The target is a nucleotidyltransferase domain-containing protein from Hyphomicrobiales.

Target sequence: MTLPERLAHLPDRKRRELERVAAILFDEFDDALKTKLSMKGKRGRILKLILFGSYARGDWVEDRKSGYRSDYDVLVVVNYDSFAEQHEAWEKAAERFLAELTVTKHLATPVNFIVHTIMDVNDQLRRGRPFLGPEQDLLKIVR

Starting minibinder sequence: MLLDEEDEKVEKIYDLLEDLGASVAFMFLGNPGDDFFLVNYKGKLHVFENFDELEKFVDKIKKEQ

A model of the two together, with the target as the first chain:
Amino acid sequence: MTLPERLAHLPDRKRRELERVAAILFDEFDDALKTKLSMKGKRGRILKLILFGSYARGDWVEDRKSGYRSDYDVLVVVNYDSFAEQHEAWEKAAERFLAELTVTKHLATPVNFIVHTIMDVNDQLRRGRPFLGPEQDLLKIVR
Amino acid sequence: MLLDEEDEKVEKIYDLLEDLGASVAFMFLGNPGDDFFLVNYKGKLHVFENFDELEKFVDKIKKEQ
Repeated sequence: MTLPERLAHLPDRKRRELERVAAILFDEFDDALKTKLSMKGKRGRILKLILFGSYARGDWVEDRKSGYRSDYDVLVVVNYDSFAEQHEAWEKAAERFLAELTVTKHLATPVNFIVHTIMDVNDQLRRGRPFLGPEQDLLKIVR
Repeated sequence: MLLDEEDEKVEKIYDLLEDLGASVAFMFLGNPGDDFFLVNYKGKLHVFENFDELEKFVDKIKKEQ
């Protein structure tokens, strides 16, 4: 168990899956973006990974009868716009998550992630403007 | 409540870790004060609950150079 005990509301499998989600996001960023520089000469960085939504609140759903499953909801916060806008790298991460769910079965839960700069996130929080989905949950968490 | 910007001490540690081949992030889990450092190093994800533990890890991998 590598994630802190503060995730005690999550079963061990969910914690292991979130570790895998984080590792995949780091790997795809490192492969495509870590060595690139912003216009200010700064390296690309993932500054924060934020779990939000039902898995953060503890009210996720896995309905065997209907087949409905809540997603993991992850916000990736990067340092500059050019890194958030590298759609090809993030599409590769999304393809990898789908393969992990449907082919390898290393994930039992679908992954939804979004990428924004720390400036964009703070601008939304300052203005009270929802732009993240599910935005209301994120605004509660960071406000 | 805006997300915290990293202070100079944390930024220096992040730069050093990146030079050693690692990546670092925070992870909020729905409550302020539940955050921790995530460090991806040599294909392994390491988790630290505070800056002191992170500094000890940096010292360890510097000695392995």

Every structure and binding outcome described here was computed, and none was measured by experiment.

## Design 1

V47I, in the binder's third strand, came out level with the starting design in the prediction. The start had no reliable docking position, whereas the slightly larger I47 was modelled against target L3, P4 and E19. These contacts brought no clear advantage, so the start remained the incumbent.

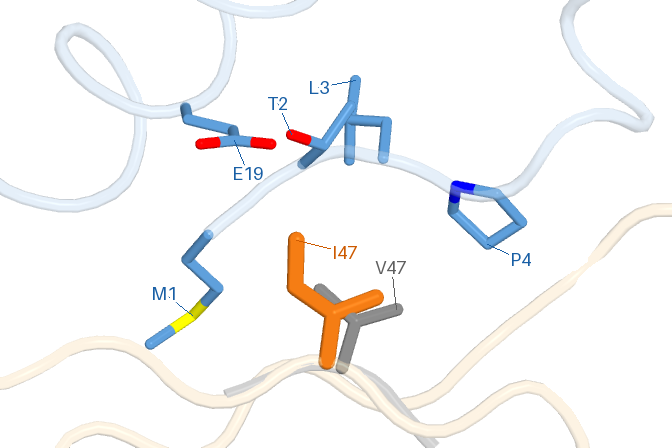
V47I near target L3, P4 and E19, with the old side chain in gray, the new one in orange and target residues in blue. Here and below, any dashes link polar atoms that lie close in one sampled model; the text goes by what most predictions agree on, which may be fewer bonds.

## Design 2

N40Y, in the second strand, came out ahead in the prediction and became the incumbent. The binder now docked convincingly, with Y40 resting against A23, F26 and D27 on a target helix. An aromatic ring offers more nonpolar surface than asparagine, which probably suited the patch around target F26.

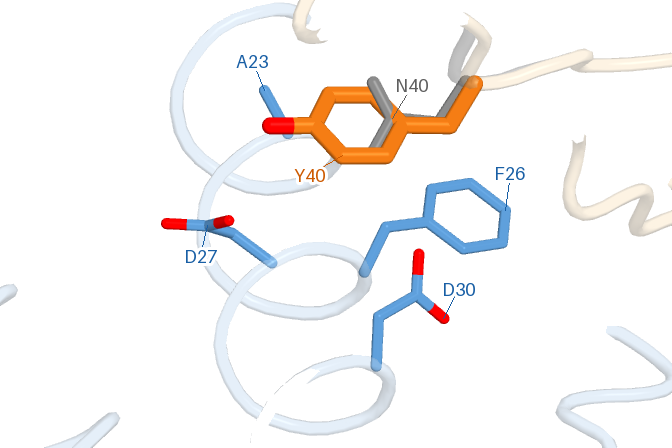
N40Y beside target A23, F26, D27 and D30.

## Design 3

A25S+L45H fell far behind the incumbent in the prediction. Binder A25, in the first strand, had contacted target F26 and I46, while L45, in the third, had met target E19 and F26. The variant could not be placed reliably. Both edits brought polarity to a largely nonpolar patch, and either could have been responsible.

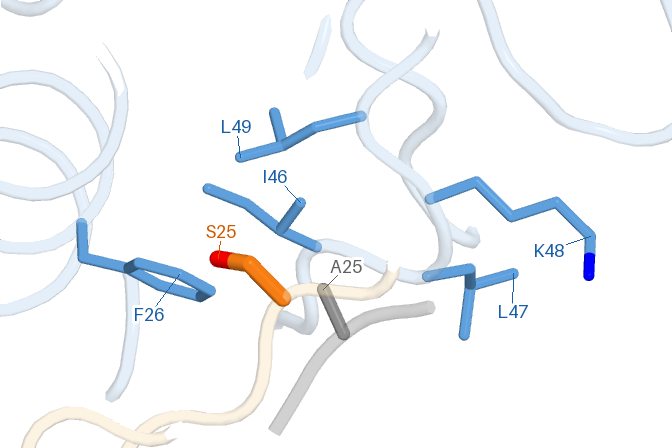
A25S near target F26, I46 and L47, with the variant laid onto the earlier design's pose.

## Design 4

With L3V+F26I, the predicted standing was essentially unchanged, and the incumbent stayed. Binder L3, in the N-terminal loop, had contacted target K48, I50, I118, V121 and V142 and made a backbone hydrogen bond to N122. V3 held no lasting contact, and why this cost so little was unclear. In the first strand, I26 kept the backbone hydrogen bonds to target L47 and L49, which need no aromatic side chain.

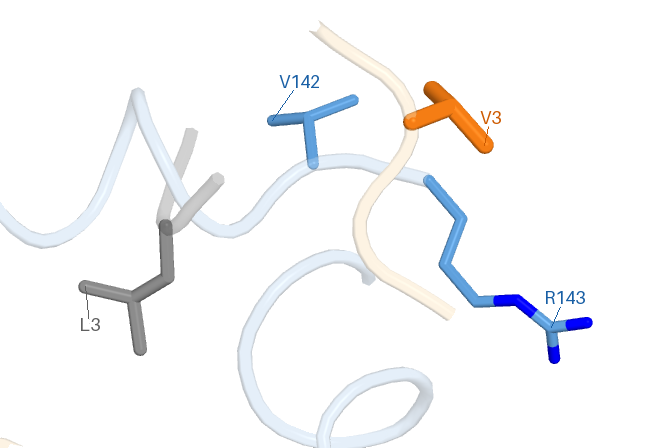
L3V near target V142 and R143, with the old binder laid onto the new pose.

## Design 5

The prediction put A25F+Y40W far behind. Binder A25 had sat against target F26 and I46, and Y40 against target A23, F26 and D27, but the enlarged pair gave no dependable complex. Crowding around target F26 was a plausible cause, though it could not be assigned to either edit.

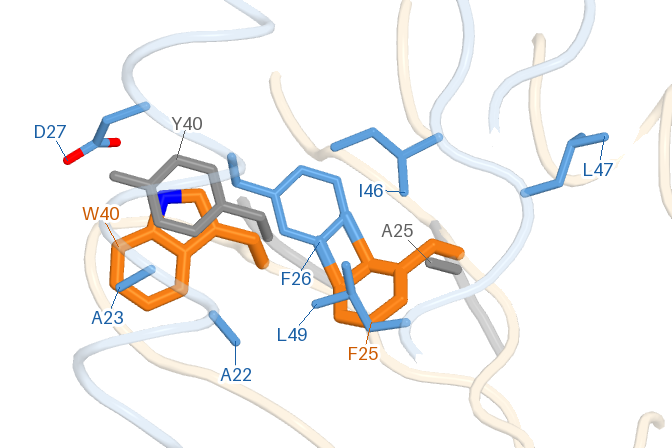
A25F+Y40W among target A23, F26, D27 and I46.

## Design 6

P32E+D34N came out about even in the prediction and was not kept. Binder loop residue P32 had grazed target I141, and E32 grazed target R6 instead. Position 34, in the second strand, only brushed target R6 as either aspartate or asparagine. Such marginal contacts apparently left little to gain or lose.

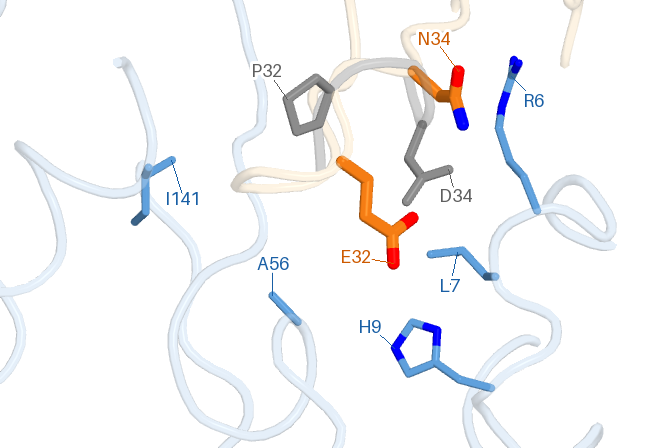
P32E+D34N near target R6, H9 and I141.

## Design 7

L2E+G21N, both in binder loops, finished behind in the prediction. L2 had lain against target N122 and R126, and G21 had lightly touched target K34. Neither replacement kept a consistent contact. The binder also shifted, and its L3 lost target K48, I118 and V121. The charged glutamate may have loosened the N-terminus, or losing glycine may have strained the other loop.

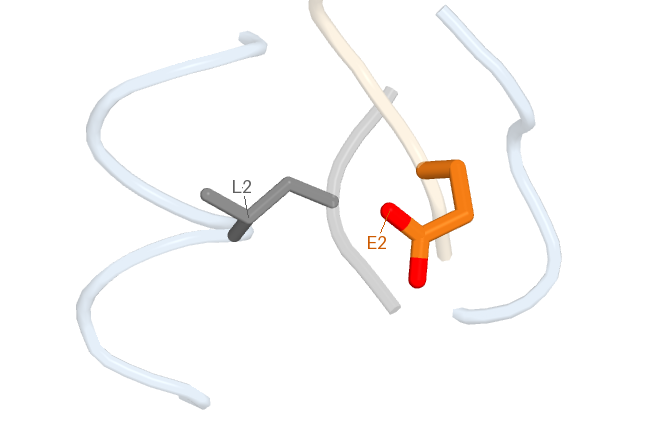
L2E with the old binder laid onto the new pose, where no target residue is close enough to be drawn.

## Design 8

P32R+L45Q came out far behind in the prediction, with no credible docking. Binder P32 had only skimmed target I141, whereas L45 had been seated against target E19 and F26. As in design 3, a polar replacement at 45 accompanied a large loss, suggesting a need for nonpolar surface there, although neither design isolated it.

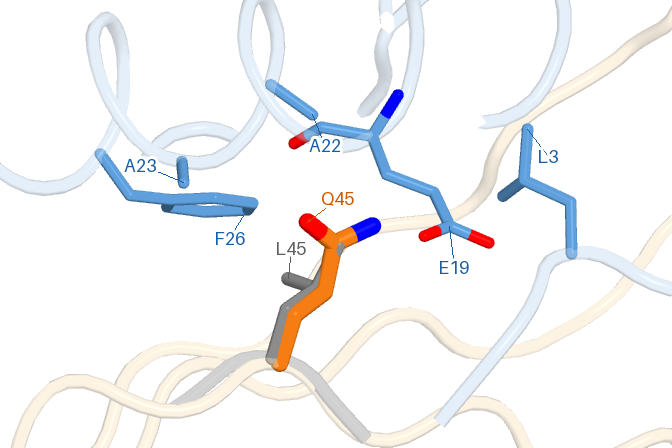
L45Q beside target E19, A22, A23 and F26.

## Design 9

E5K+A25H also trailed by a wide margin in the prediction. Binder loop residue E5 had made only glancing contact with target I118, while A25 had fitted against target F26 and I46. The variant's placement became uncertain. Histidine's bulk seemed the likelier cause, but the charge reversal could have contributed.

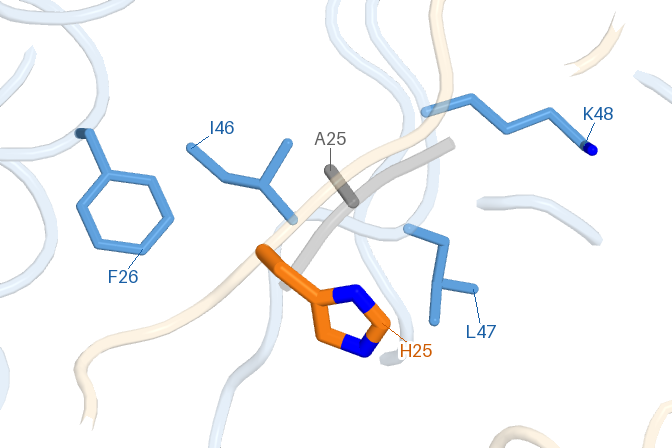
A25H near target F26, I46, L47 and K48.

## Design 10

L38H alone left the binder far behind in the prediction. L38, in the second strand, had contacted target F26, and with histidine no reliable complex formed. This single edit showed that the position mattered. Burying a polar imidazole in place of leucine was probably unfavorable, and the rigid ring may also have fitted poorly.

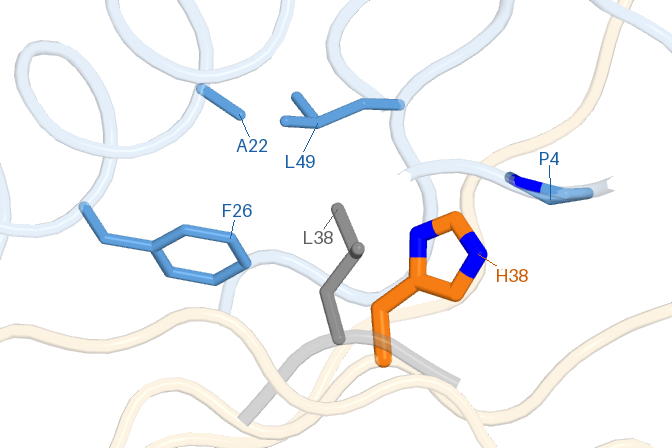
L38H among target A22, F26 and L49.

## Design 11

For A25D+M27W, the prediction fell far behind the incumbent's. In the first strand, A25 had met target F26 and I46, and M27 had met target L49. The variant had no well-defined docking. A buried charge at 25 or an oversized ring at 27 could have disturbed the neighboring backbone pairing with the target.

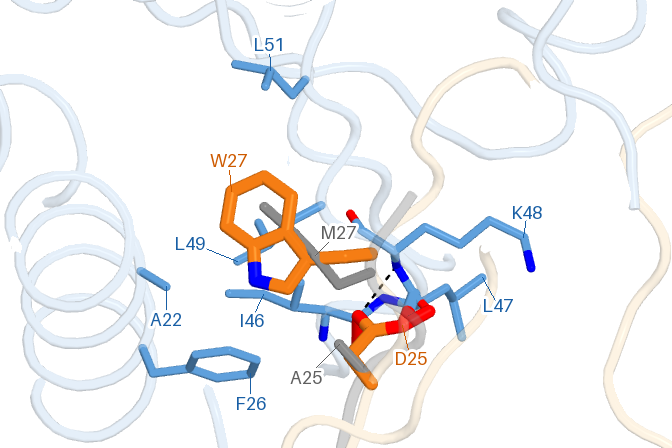
A25D+M27W near target F26, I46, L49 and L51.

## Design 12

F36W+L38W came out behind in the prediction. In the second strand, F36 had contacted target L3, P4, R6 and L7, and L38 had contacted target F26. The variant could not be docked with confidence. Both side chains remained hydrophobic, so size or shape was the more likely problem.

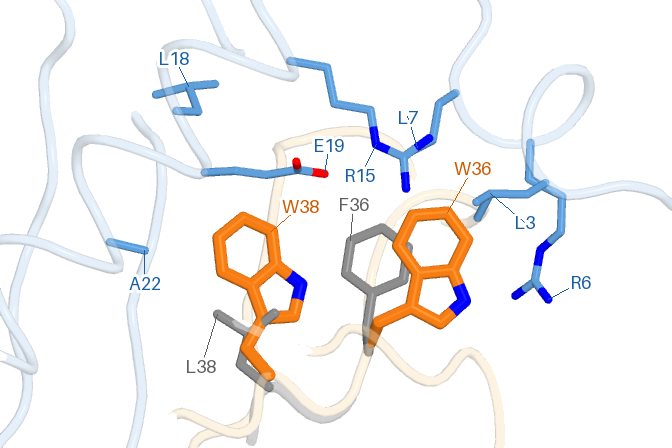
F36W+L38W near target L3, L7, R15 and A22.

## Design 13

The prediction placed L3K+L29K far behind. Binder L3 had nestled among target residues including I50, I118, V121 and V142, while L29, in the first strand, had met target L7 and L51. With lysines, no convincing complex remained. Charge probably suited these nonpolar sites poorly, and the tolerance of V3 in design 4 hinted that L29 might matter more.

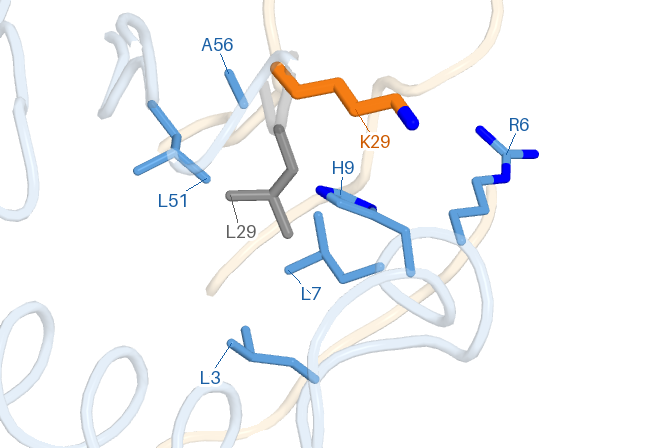
L29K near target L7, L51 and A56.

## Design 14

A25L+F36Y ended far behind in the prediction, without a trustworthy placement. Binder A25 had adjoined target F26 and I46, and F36 had rested on target L3, P4, R6 and L7. Every larger residue at 25, polar or not, had now accompanied a large loss. This suggested limited room, though each had come with another edit, here an added hydroxyl at 36.

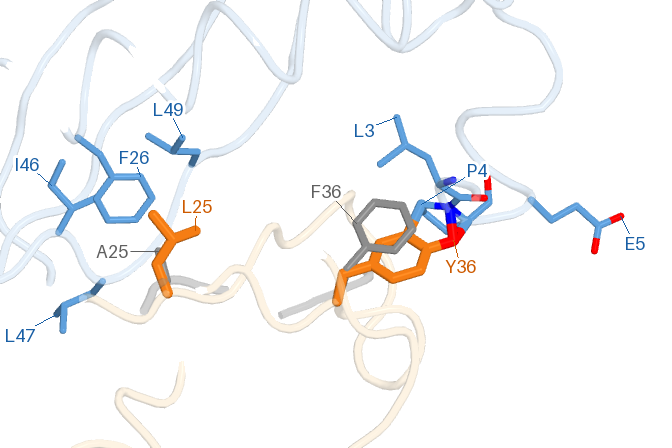
A25L+F36Y near target L3, P4, F26 and I46.

## Design 15

A25G+F28I, both in the first strand, came out far ahead in the prediction and became the incumbent. Where A25 had pressed against target F26 and I46, G25 only brushed them and L47. I28 preserved the backbone hydrogen bonds to target L49 and L51 and the contacts with I50 and I141. Binder V24 gained contact with target R45, while binder E18 and D19 lost salt bridges to target R43, and binder D35 lost its backbone hydrogen bond to target R6.

Glycine may have relieved crowding, and the strand-favoring isoleucine may have steadied the pairing. Neither edit was tested alone.

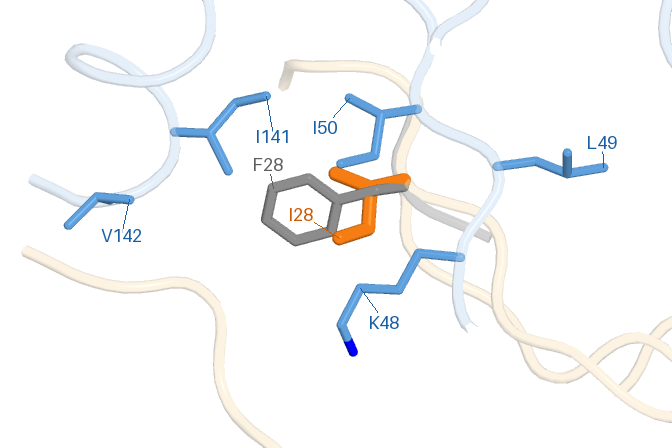
F28I beside target L49, I50 and I141.

## Design 16

E11I, in the binder's first helix, dropped behind the new incumbent in the prediction. E11 had formed a salt bridge with target R45, whereas I11 found no lasting partner. Binder D15 and E18 gained contacts with target R43, but these apparently did not compensate. An acidic side chain seemed better suited to this arginine-rich loop.

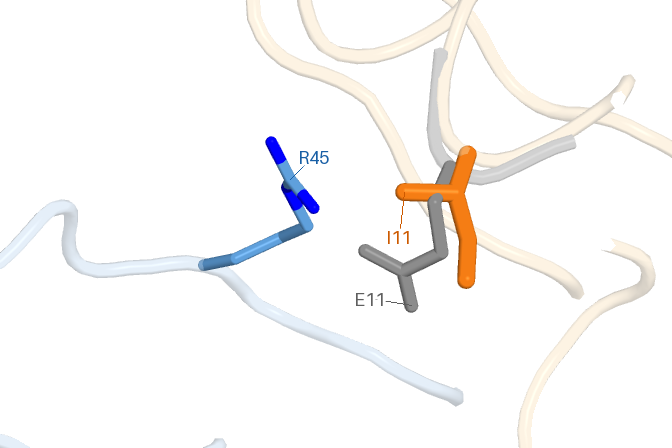
E11I near target R45.

## Design 17

D34N+D35V, in the second strand, came out ahead in the prediction and became the incumbent. D34 had grazed target H9, N34 grazed A8 and H9, and position 35 had no persistent contact before or after. Elsewhere, binder M1 gained contact with target L139, and binder N31 and G33 formed backbone hydrogen bonds with target A56 and I141, respectively. Binder L3 lost target I50, and binder E11 and V24 lost target R45.

The edited residues' own contacts did not explain the gain. Removing adjacent negative charges, or adding a strand-favoring valine, may have settled the nearby loop. D34N had appeared in the level design 6, but in a different background, so the credit could not be divided.

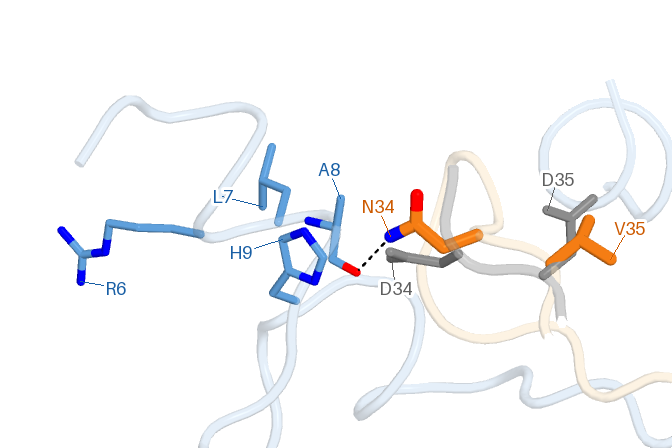
D34N+D35V near target R6, L7, A8 and H9.

## What the target favored

Design 17 was the best overall, carrying A25G+F28I+D34N+D35V+N40Y. It came out far ahead of the start in the prediction, with a confidently modelled interface.

Final sequence: MLLDEEDEKVEKIYDLLEDLGASVGFMILGNPGNVFFLVYYKGKLHVFENFDELEKFVDKIKKEQ

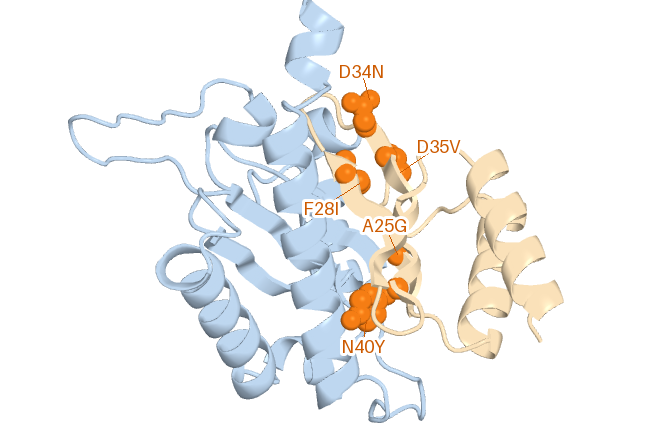
The final complex, with the target in pale blue, the binder in pale orange and side chains that differ from the start as orange spheres.

The predictions favored a binder strand paired with target L47, L49 and L51 through the backbone of positions 26 and 28, where either phenylalanine or isoleucine could serve. They also favored nonpolar cover around target F26, supplied by binder L38, L45 and Y40, the last of which also hydrogen-bonded to target D27. Position 25 appeared to need a minimal side chain, with glycine in the best design.

Around this core, the favored binder kept hydrophobic L2 and L3 against the target helix bearing I118 to R126, L29 against target L51, and F36 against target R15. Neutral residues occupied 34 and 35. Acidic side chains met basic ones, with binder E6, E18 and E49 forming salt bridges to target K48, R45 and R15, respectively.

The clearest changes to avoid were histidine at 38 and isoleucine in place of glutamate at 11, each tested alone. On the weaker evidence of paired edits, the predictions also disfavored anything larger than alanine at 25, polar or charged residues at 2, 3, 29 and 45, tyrosine at 36, and tryptophan at 27, 36, 38 and 40.